# Side-chain choices in a minibinder for an HMA domain-containing protein

Our target is an HMA domain-containing protein from Eubacteriales, or possibly one domain of it: MTGPKTENSKNRTQTFKIGGLQGGQHDKQEIETYLSELDGVDKVIVNLDEGMVSIDFDPQAIHTDYLRGILRSLGHEVLA

Our starting design is a minibinder of 72 residues: GMTKEEVMRMLRKGIRYYEREERKRPSRSTRNVVIFFKIFLRRAGEPGVSEAALENIVDFFNLIVRMMAAAQ

Predicted structure:
Amino acid sequence: MTGPKTENSKNRTQTFKIGGLQGGQHDKQEIETYLSELDGVDKVIVNLDEGMVSIDFDPQAIHTDYLRGILRSLGHEVLA
Amino acid sequence: GMTKEEVMRMLRKGIRYYEREERKRPSRSTRNVVIFFKIFLRRAGEPGVSEAALENIVDFFNLIVRMMAAAQ
Repeated sequence: MTGPKTENSKNRTQTFKIGGLQGGQHDKQEIETYLSELDGVDKVIVNLDEGMVSIDFDPQAIHTDYLRGILRSLGHEVLA
Repeated sequence: GMTKEEVMRMLRKGIRYYEREERKRPSRSTRNVVIFFKIFLRRAGEPGVSEAALENIVDFFNLIVRMMAAAQ
């Protein structure tokens, strides 16, 4: 009912270039599930065609290194 | 390197430690650390987890612990 409709002006968007998205929708759902469990992550968009993950998050709650660490632990090569 | 079992034991100890810390002083950072460690515990326990994945988990665990200690 009350999903965020407005962007949080304190949030930051980080985009990662990712290798290893061979599982398609399964990998997409896994990434979205794990990152969305974090307090302070508002939006996760996985673009399978471009091999990119974009994350909208509160930098006071989460360091970017945490996001990168999760992606690597899921077996994905983080290229940029 | 650490074995799968040693990594899982490390993560369980970390989870219990930071769950106690969050109870003492609730914060979003501490809550997220517990979530991170639980995610890594699931990954470390999967059949076929690679030594490289386990090493990444250990490195990230140590990084998080150092960052939390520096933040007080």

Let's begin with the site. The target offers a largely hydrophobic surface made of Tyr34, Leu38, Tyr66, Ile70 and Leu74, along with the acidic residues Glu30, Glu37, Asp39 and Asp58. The binder meets it mainly with helix 2, while helix 3 covers the area around the target's Tyr66.

Every structure and effect here comes from a computed prediction, not a measurement. We compare each design with the parent sequence, meaning the best one so far.

## 1. N32R

We start with N32R, which gives a predicted loss. The binder's Asn32, on helix 2, rests against the target's Leu38 and Asp39 and hydrogen bonds to the target backbone at Asp39 and Ala61. With arginine, the binder cannot be placed reliably. Plausibly, a short amide fits close to that backbone where a long side chain cannot. We keep asparagine.

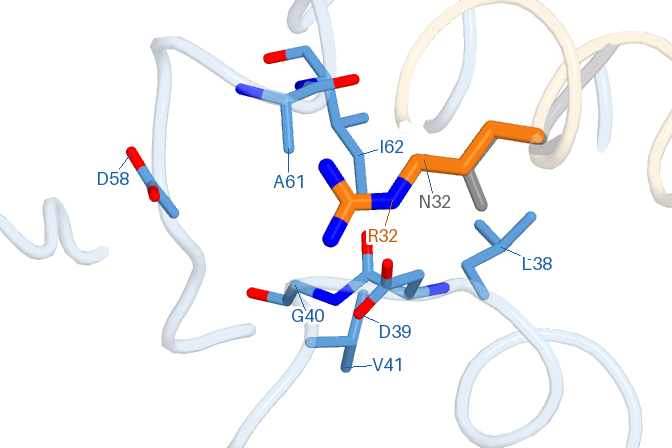
N32R is laid onto the parent's pose, with the old side chain in gray, the new one in orange, and target residues including Leu38, Asp39 and Ala61 in blue. Here and below, any dashes link polar atoms that lie close in one sampled model; some don't hold up in repeat predictions, and the text doesn't count them.

## 2. R28N

R28N is disfavored by the calculation. In the parent sequence, Arg28 on helix 2 forms salt bridges with the target's Asp39 and Asp58 and touches its Ala61. Asparagine is shorter and neutral, so it presumably cannot serve this acidic pair, although the variant's pose is too uncertain to inspect. Arginine stays.

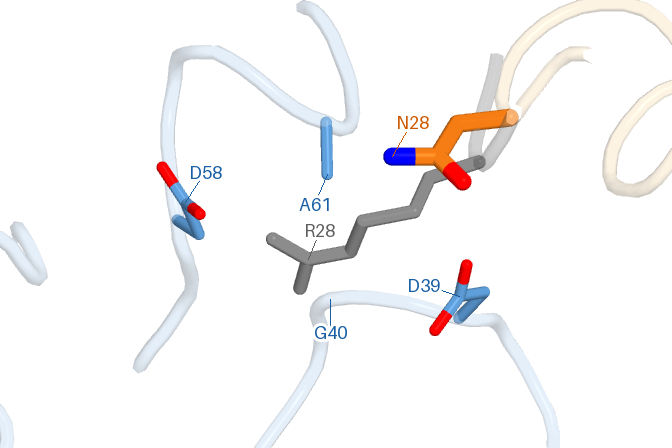
R28N is shown with the target's Asp39, Asp58 and Ala61.

## 3. I35K

With I35K, the ranking hardly moves. The binder's Ile35, on helix 2, lies against the target's Glu37 and Leu38. Lysine keeps the leucine contact and hydrogen bonds to that glutamate's backbone. Elsewhere, binder Asn32 picks up target Ile62, while binder Arg42 loses its salt bridge to target Glu37. These changes may cancel, and we keep isoleucine.

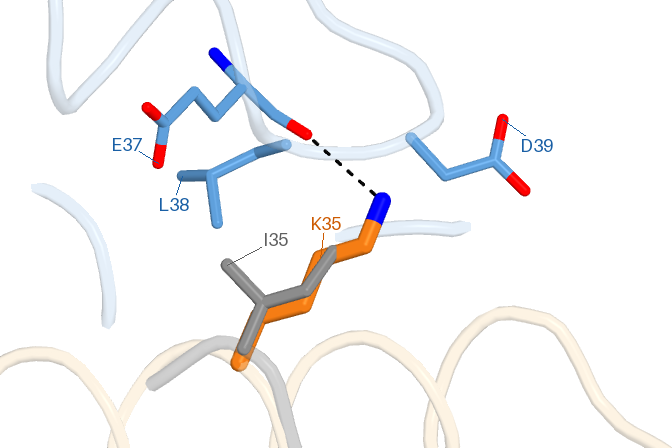
I35K appears beside the target's Glu37, Leu38 and Asp39.

## 4. E46D

E46D ranks about level with the parent sequence. The binder's Glu46 sits in a loop, near the like charge of the target's Glu30. Aspartate makes no lasting target contact, and binder Arg28 now comes near another positive residue, target Lys10. Shortening the acid brings no evident benefit, so the mutation is dropped.

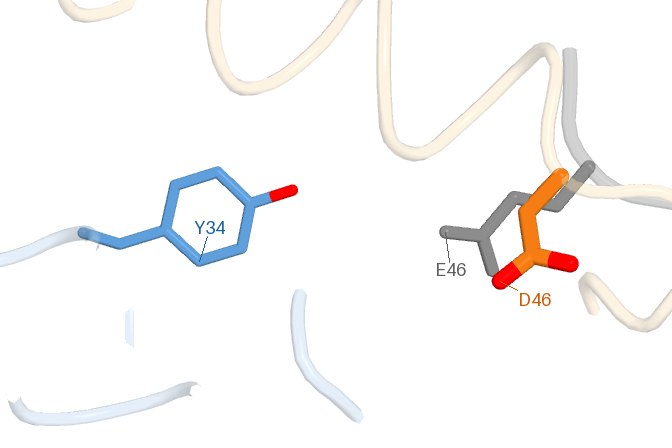
E46D is shown with the target's Tyr34.

## 5. F36D

The F36D design is expected to be a weaker binder. Phe36, on the binder's helix 2, nestles among the target's Leu38, Tyr66 and Ile70. The aspartate variant has no dependable pose. A likely reason is that a carboxylate would have to shed water to enter this hydrophobic patch, with no opposite charge to repay the cost. We stay with the parent sequence.

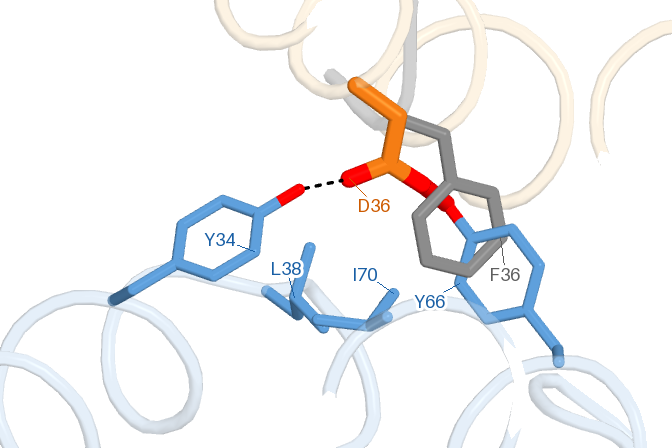
F36D is drawn with the target's Tyr34, Leu38, Tyr66 and Ile70.

## 6. R42K

The calculation is essentially indifferent to R42K. The binder's Arg42, on helix 2, leans on the target's Tyr34 and forms a salt bridge with its Glu37. Lysine preserves the charge, but the modelled pose is uncertain, so we cannot say whether those contacts survive. The mutation is not kept.

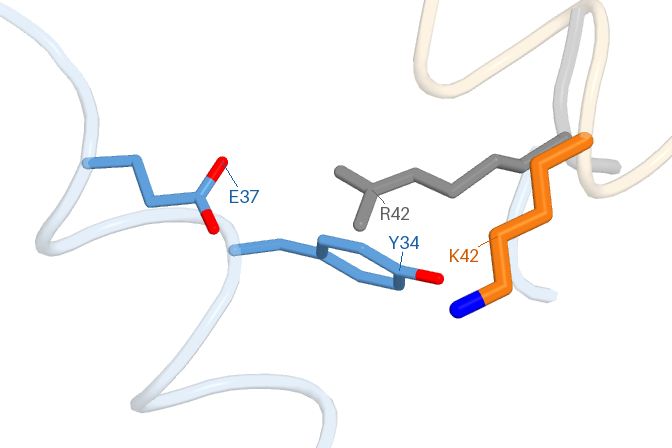
R42K appears with the target's Tyr34 and Glu37.

## 7. E46S

E46S brings no appreciable predicted change. Serine removes the binder loop's negative charge near the target's Glu30 and makes no persistent contact of its own. Together with the aspartate result, this suggests that the apparent repulsion costs little. Our parent sequence is still the starting design.

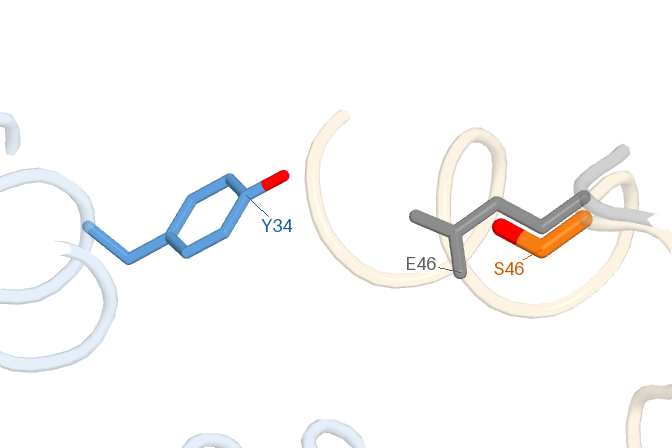
E46S is drawn alongside the target's Tyr34.

## 8. R43K

R43K gives a predicted gain. The binder's Arg43, on helix 2, hydrogen bonds to the target backbone at Ser73 and Leu74 and lies against that leucine. Lysine gives up the bond to the serine, keeps both leucine interactions, and adds a salt bridge to the target's Glu30. The charge is the same, so the benefit probably comes from where it is placed. We carry R43K forward.

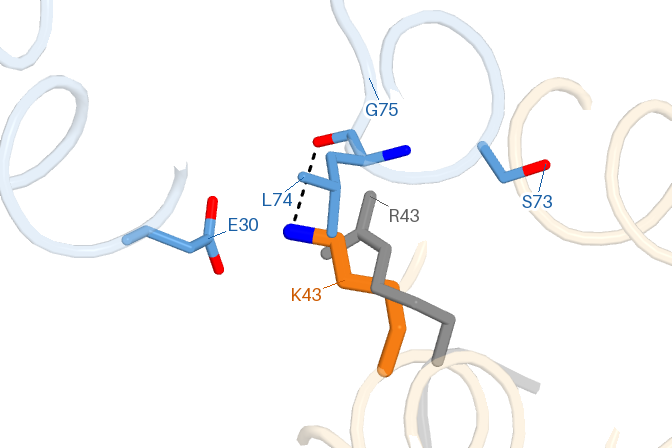
R43K is shown with the target's Glu30, Ser73 and Leu74.

## 9. K13R

K13R leaves the ranking about where it was. This position is on the binder's helix 1, and neither lysine nor arginine has a consistent partner on the target. We might expect little from a conservative exchange away from the interface. Lysine stays.

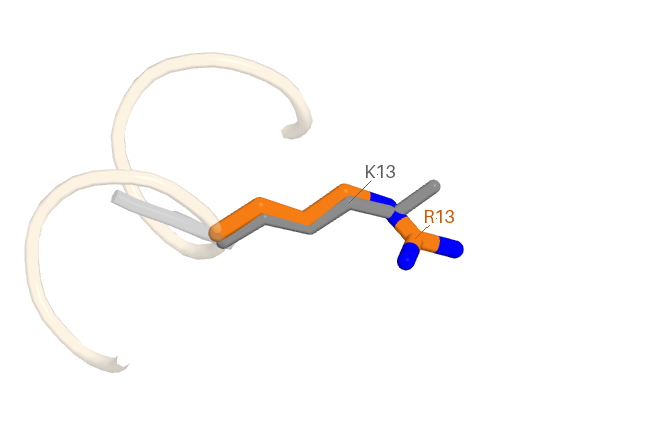
K13R is shown with no target residue close enough to draw.

## 10. R28E

R28E ranks lower than the parent sequence. Recall that the binder's Arg28 pairs with the target's Asp39 and Asp58. Glutamate would put a negative charge beside both, probably turning attraction into repulsion, and the prediction no longer settles on a trustworthy complex. We keep arginine.

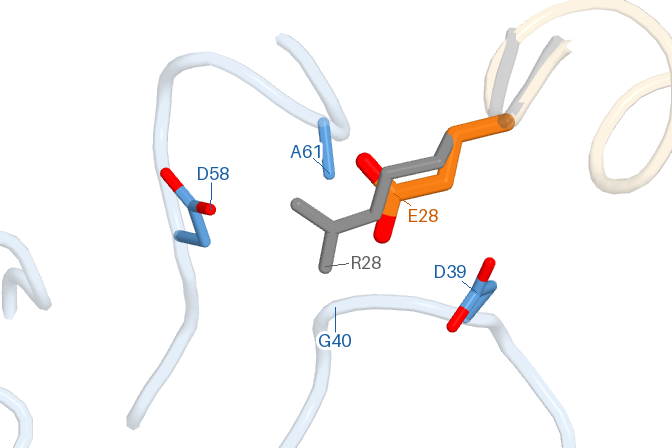
R28E appears beside the target's Asp39, Asp58 and Ala61.

## 11. F36Y

For F36Y, we see neither a predicted gain nor a loss. Tyrosine meets the same target residues as phenylalanine: Leu38, Tyr66 and Ile70. The ring seems to preserve the hydrophobic contact, while the added hydroxyl finds no evident hydrogen bond partner. The parent sequence stands.

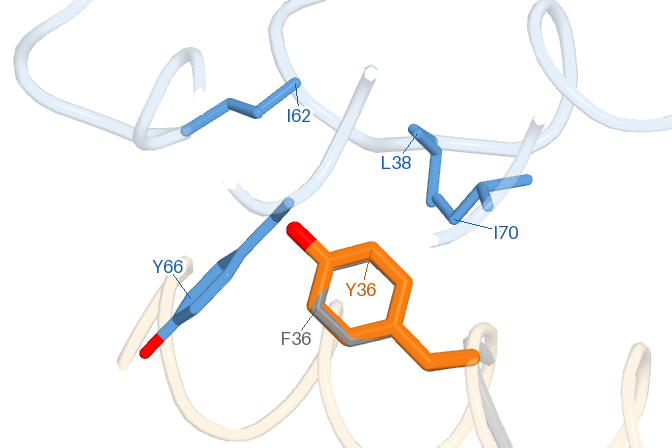
F36Y is drawn with the target's Leu38, Ile62, Tyr66 and Ile70.

## 12. A53V

A53V produces a large predicted gain. The binder's Ala53, on helix 3, only grazes the target's Ser73, and valine brushes both that serine and the target's Gly75. Such light contacts do not explain so large an effect. Perhaps the branched side chain fills a little space or steadies the binder's helices, but that is conjecture. A53V joins R43K in the parent sequence.

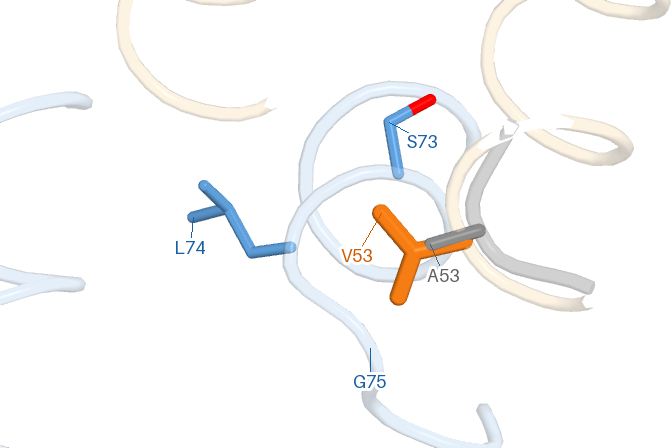
A53V is shown with the target's Ser73, Leu74 and Gly75.

## 13. F36I

F36I is favored by the calculation. Isoleucine contacts the target's Leu38, Tyr66 and Ile70, just as phenylalanine does, while binder Ile57 loses its contact with target Ser73. The contacts alone leave the gain unexplained. Across the residues tried here, we can infer that the patch needs a hydrophobic partner, and that a compact branched one may fit better than a ring. We carry F36I forward.

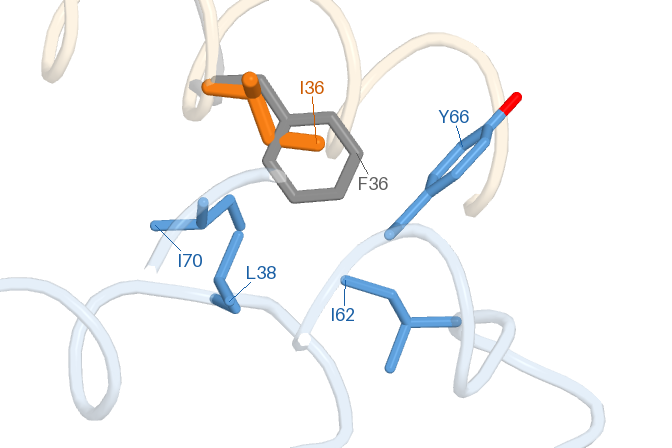
F36I appears with the target's Leu38, Ile62, Tyr66 and Ile70.

## 14. V53M

With V53M, we get a predicted loss. Both side chains only skim the target's Ser73, Leu74 and Gly75, so the differences lie elsewhere. Binder Phe40 loses target Ile70, and binder Asn56 loses a hydrogen bond to the backbone of target Arg72, although binder Phe60 gains target Asp65. The longer methionine may shift how the helices sit. Valine stays.

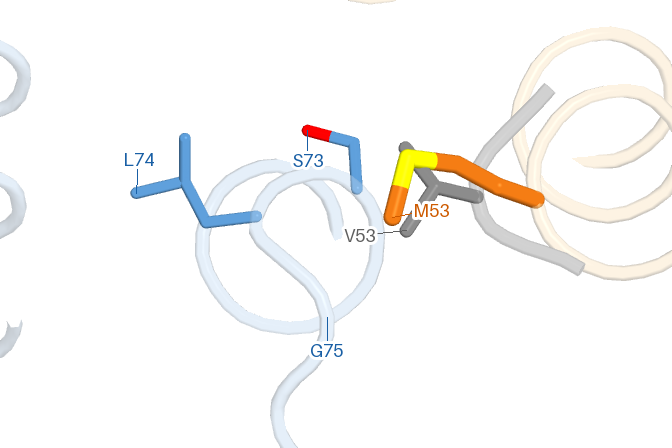
V53M is drawn beside the target's Ser73, Leu74 and Gly75.

## 15. R28N

R28N, now made in the current parent sequence, again ranks lower. This time we have a pose to examine. Asparagine still touches the target's Ala61, but the salt bridges to its Asp39 and Asp58 are gone. That supports our inference that this binder position needs a positive charge with reach, and we retain arginine.

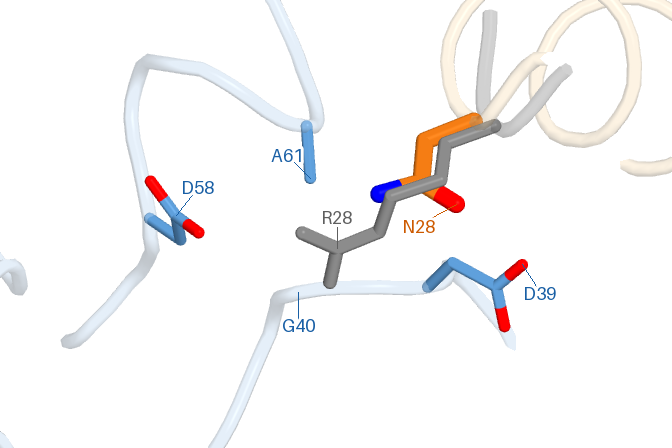
R28N is shown in this parent with the target's Asp39, Asp58 and Ala61.

## 16. F40L

The F40L design is expected to be a stronger binder. Phe40, on the binder's helix 2, sits against the target's Ile70 and Ser73, whereas leucine only just reaches the serine. Meanwhile, on helix 3, binder Asn56 gains a hydrogen bond to target Arg72, and binder Ile57 regains target Ser73. A smaller side chain on one helix may let the other settle against the target. F40L enters the parent sequence.

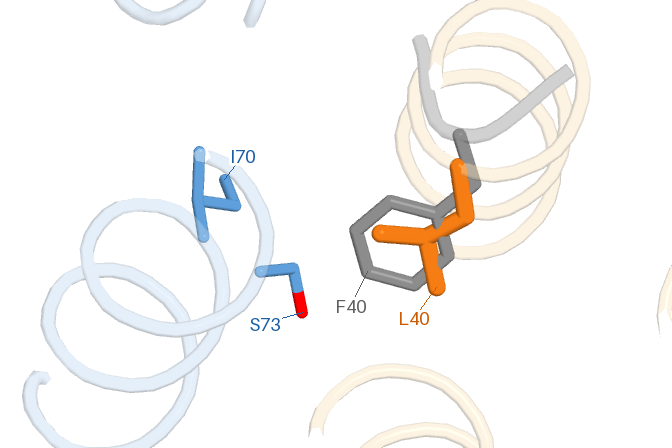
F40L appears with the target's Ile70 and Ser73.

## 17. R42N

R42N comes out roughly even with the parent sequence. Asparagine gives up arginine's salt bridge to the target's Glu37 and keeps only a faint contact with its Tyr34. In possible compensation, binder Asn32 gains contact with target Leu38, and binder Lys43 hydrogen bonds to the backbone of target Leu74. We do not adopt the mutation.

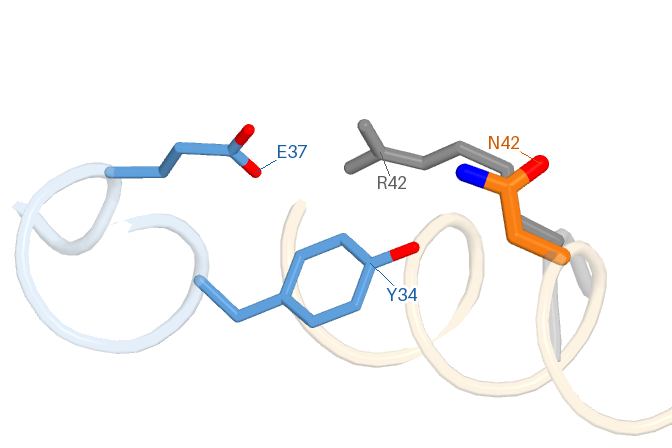
R42N is drawn with the target's Tyr34 and Glu37.

## 18. R42I

R42I makes little difference to the calculation. Isoleucine cannot form the salt bridge to the target's Glu37 and only brushes its Tyr34, while binder Asn32 again picks up target Leu38. Charged, polar and hydrophobic replacements all rank about level with arginine, so that salt bridge appears dispensable. The parent sequence is unchanged.

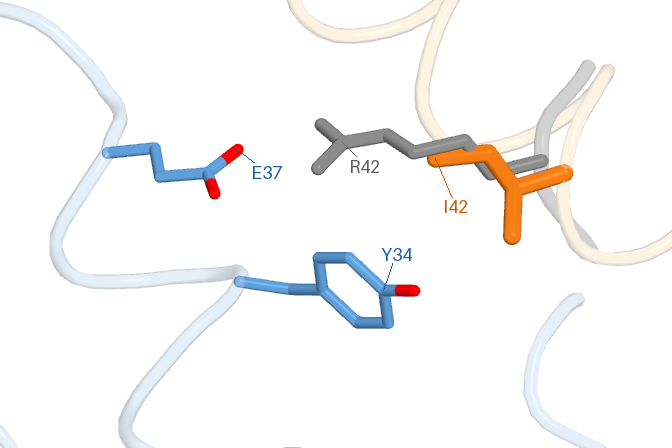
R42I is shown beside the target's Tyr34 and Glu37.

## 19. M68Y

M68Y ranks about the same as the parent sequence. The binder's Met68, on helix 3, has only a glancing contact with the target's Tyr66, and so does tyrosine. The position seems too peripheral for a ring to add much, and methionine stays.

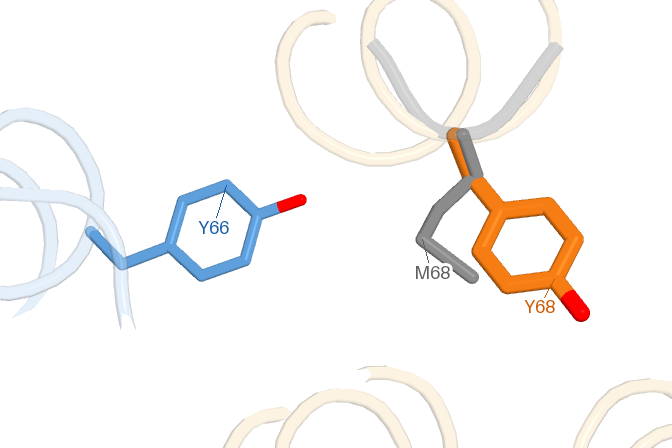
M68Y appears with the target's Tyr66.

## What this target wants from a binder

The best design overall comes from design 16 and carries F36I, F40L, R43K and A53V. It ranks far higher than the start, and its interface is predicted with confidence.

Here is its sequence: GMTKEEVMRMLRKGIRYYEREERKRPSRSTRNVVIIFKILLRKAGEPGVSEAVLENIVDFFNLIVRMMAAAQ

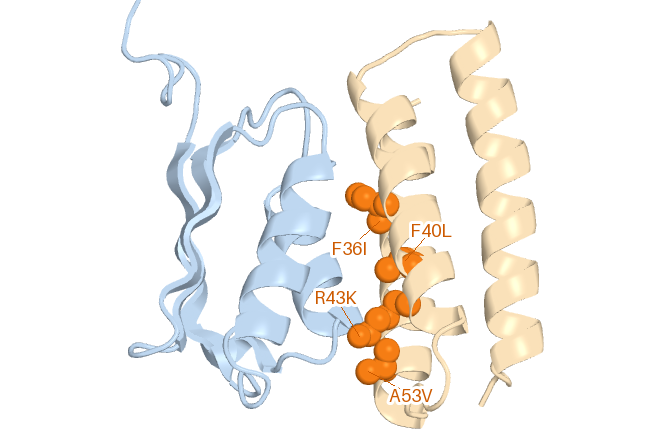
The whole final complex shows the target in pale blue and the binder in pale orange, with side chains that differ from the start as orange spheres.

So what should we take away? The predictions favor a hydrophobic center with well-placed polar residues around it. On the binder's helix 2, Ile36 meets the target's Leu38, Tyr66 and Ile70, with binder Ile35 and Ile39 alongside. Aromatic rings are tolerated at position 36, but isoleucine ranks higher. On helix 3, binder Phe60, Ile64 and Met67 gather around the target's Tyr66, though no mutation here tests them.

Around that center, the calculation favors a long, positive arginine at binder position 28 for the target's Asp39 and Asp58, a small asparagine at 32 for the target backbone, and a lysine at 43 for the target's Glu30. Near the target's Ser73, it prefers moderately sized hydrophobic side chains, with leucine at binder position 40 and valine at 53. Binder positions 13, 35, 42, 46 and 68 are largely indifferent to the replacements tried.

As for what to avoid in the binder, the predictions argue against removing or reversing the charge at 28, putting a long arginine at 32, bringing an acid into the hydrophobic center at 36, and straying from valine at 53 to either the smaller alanine or the longer methionine.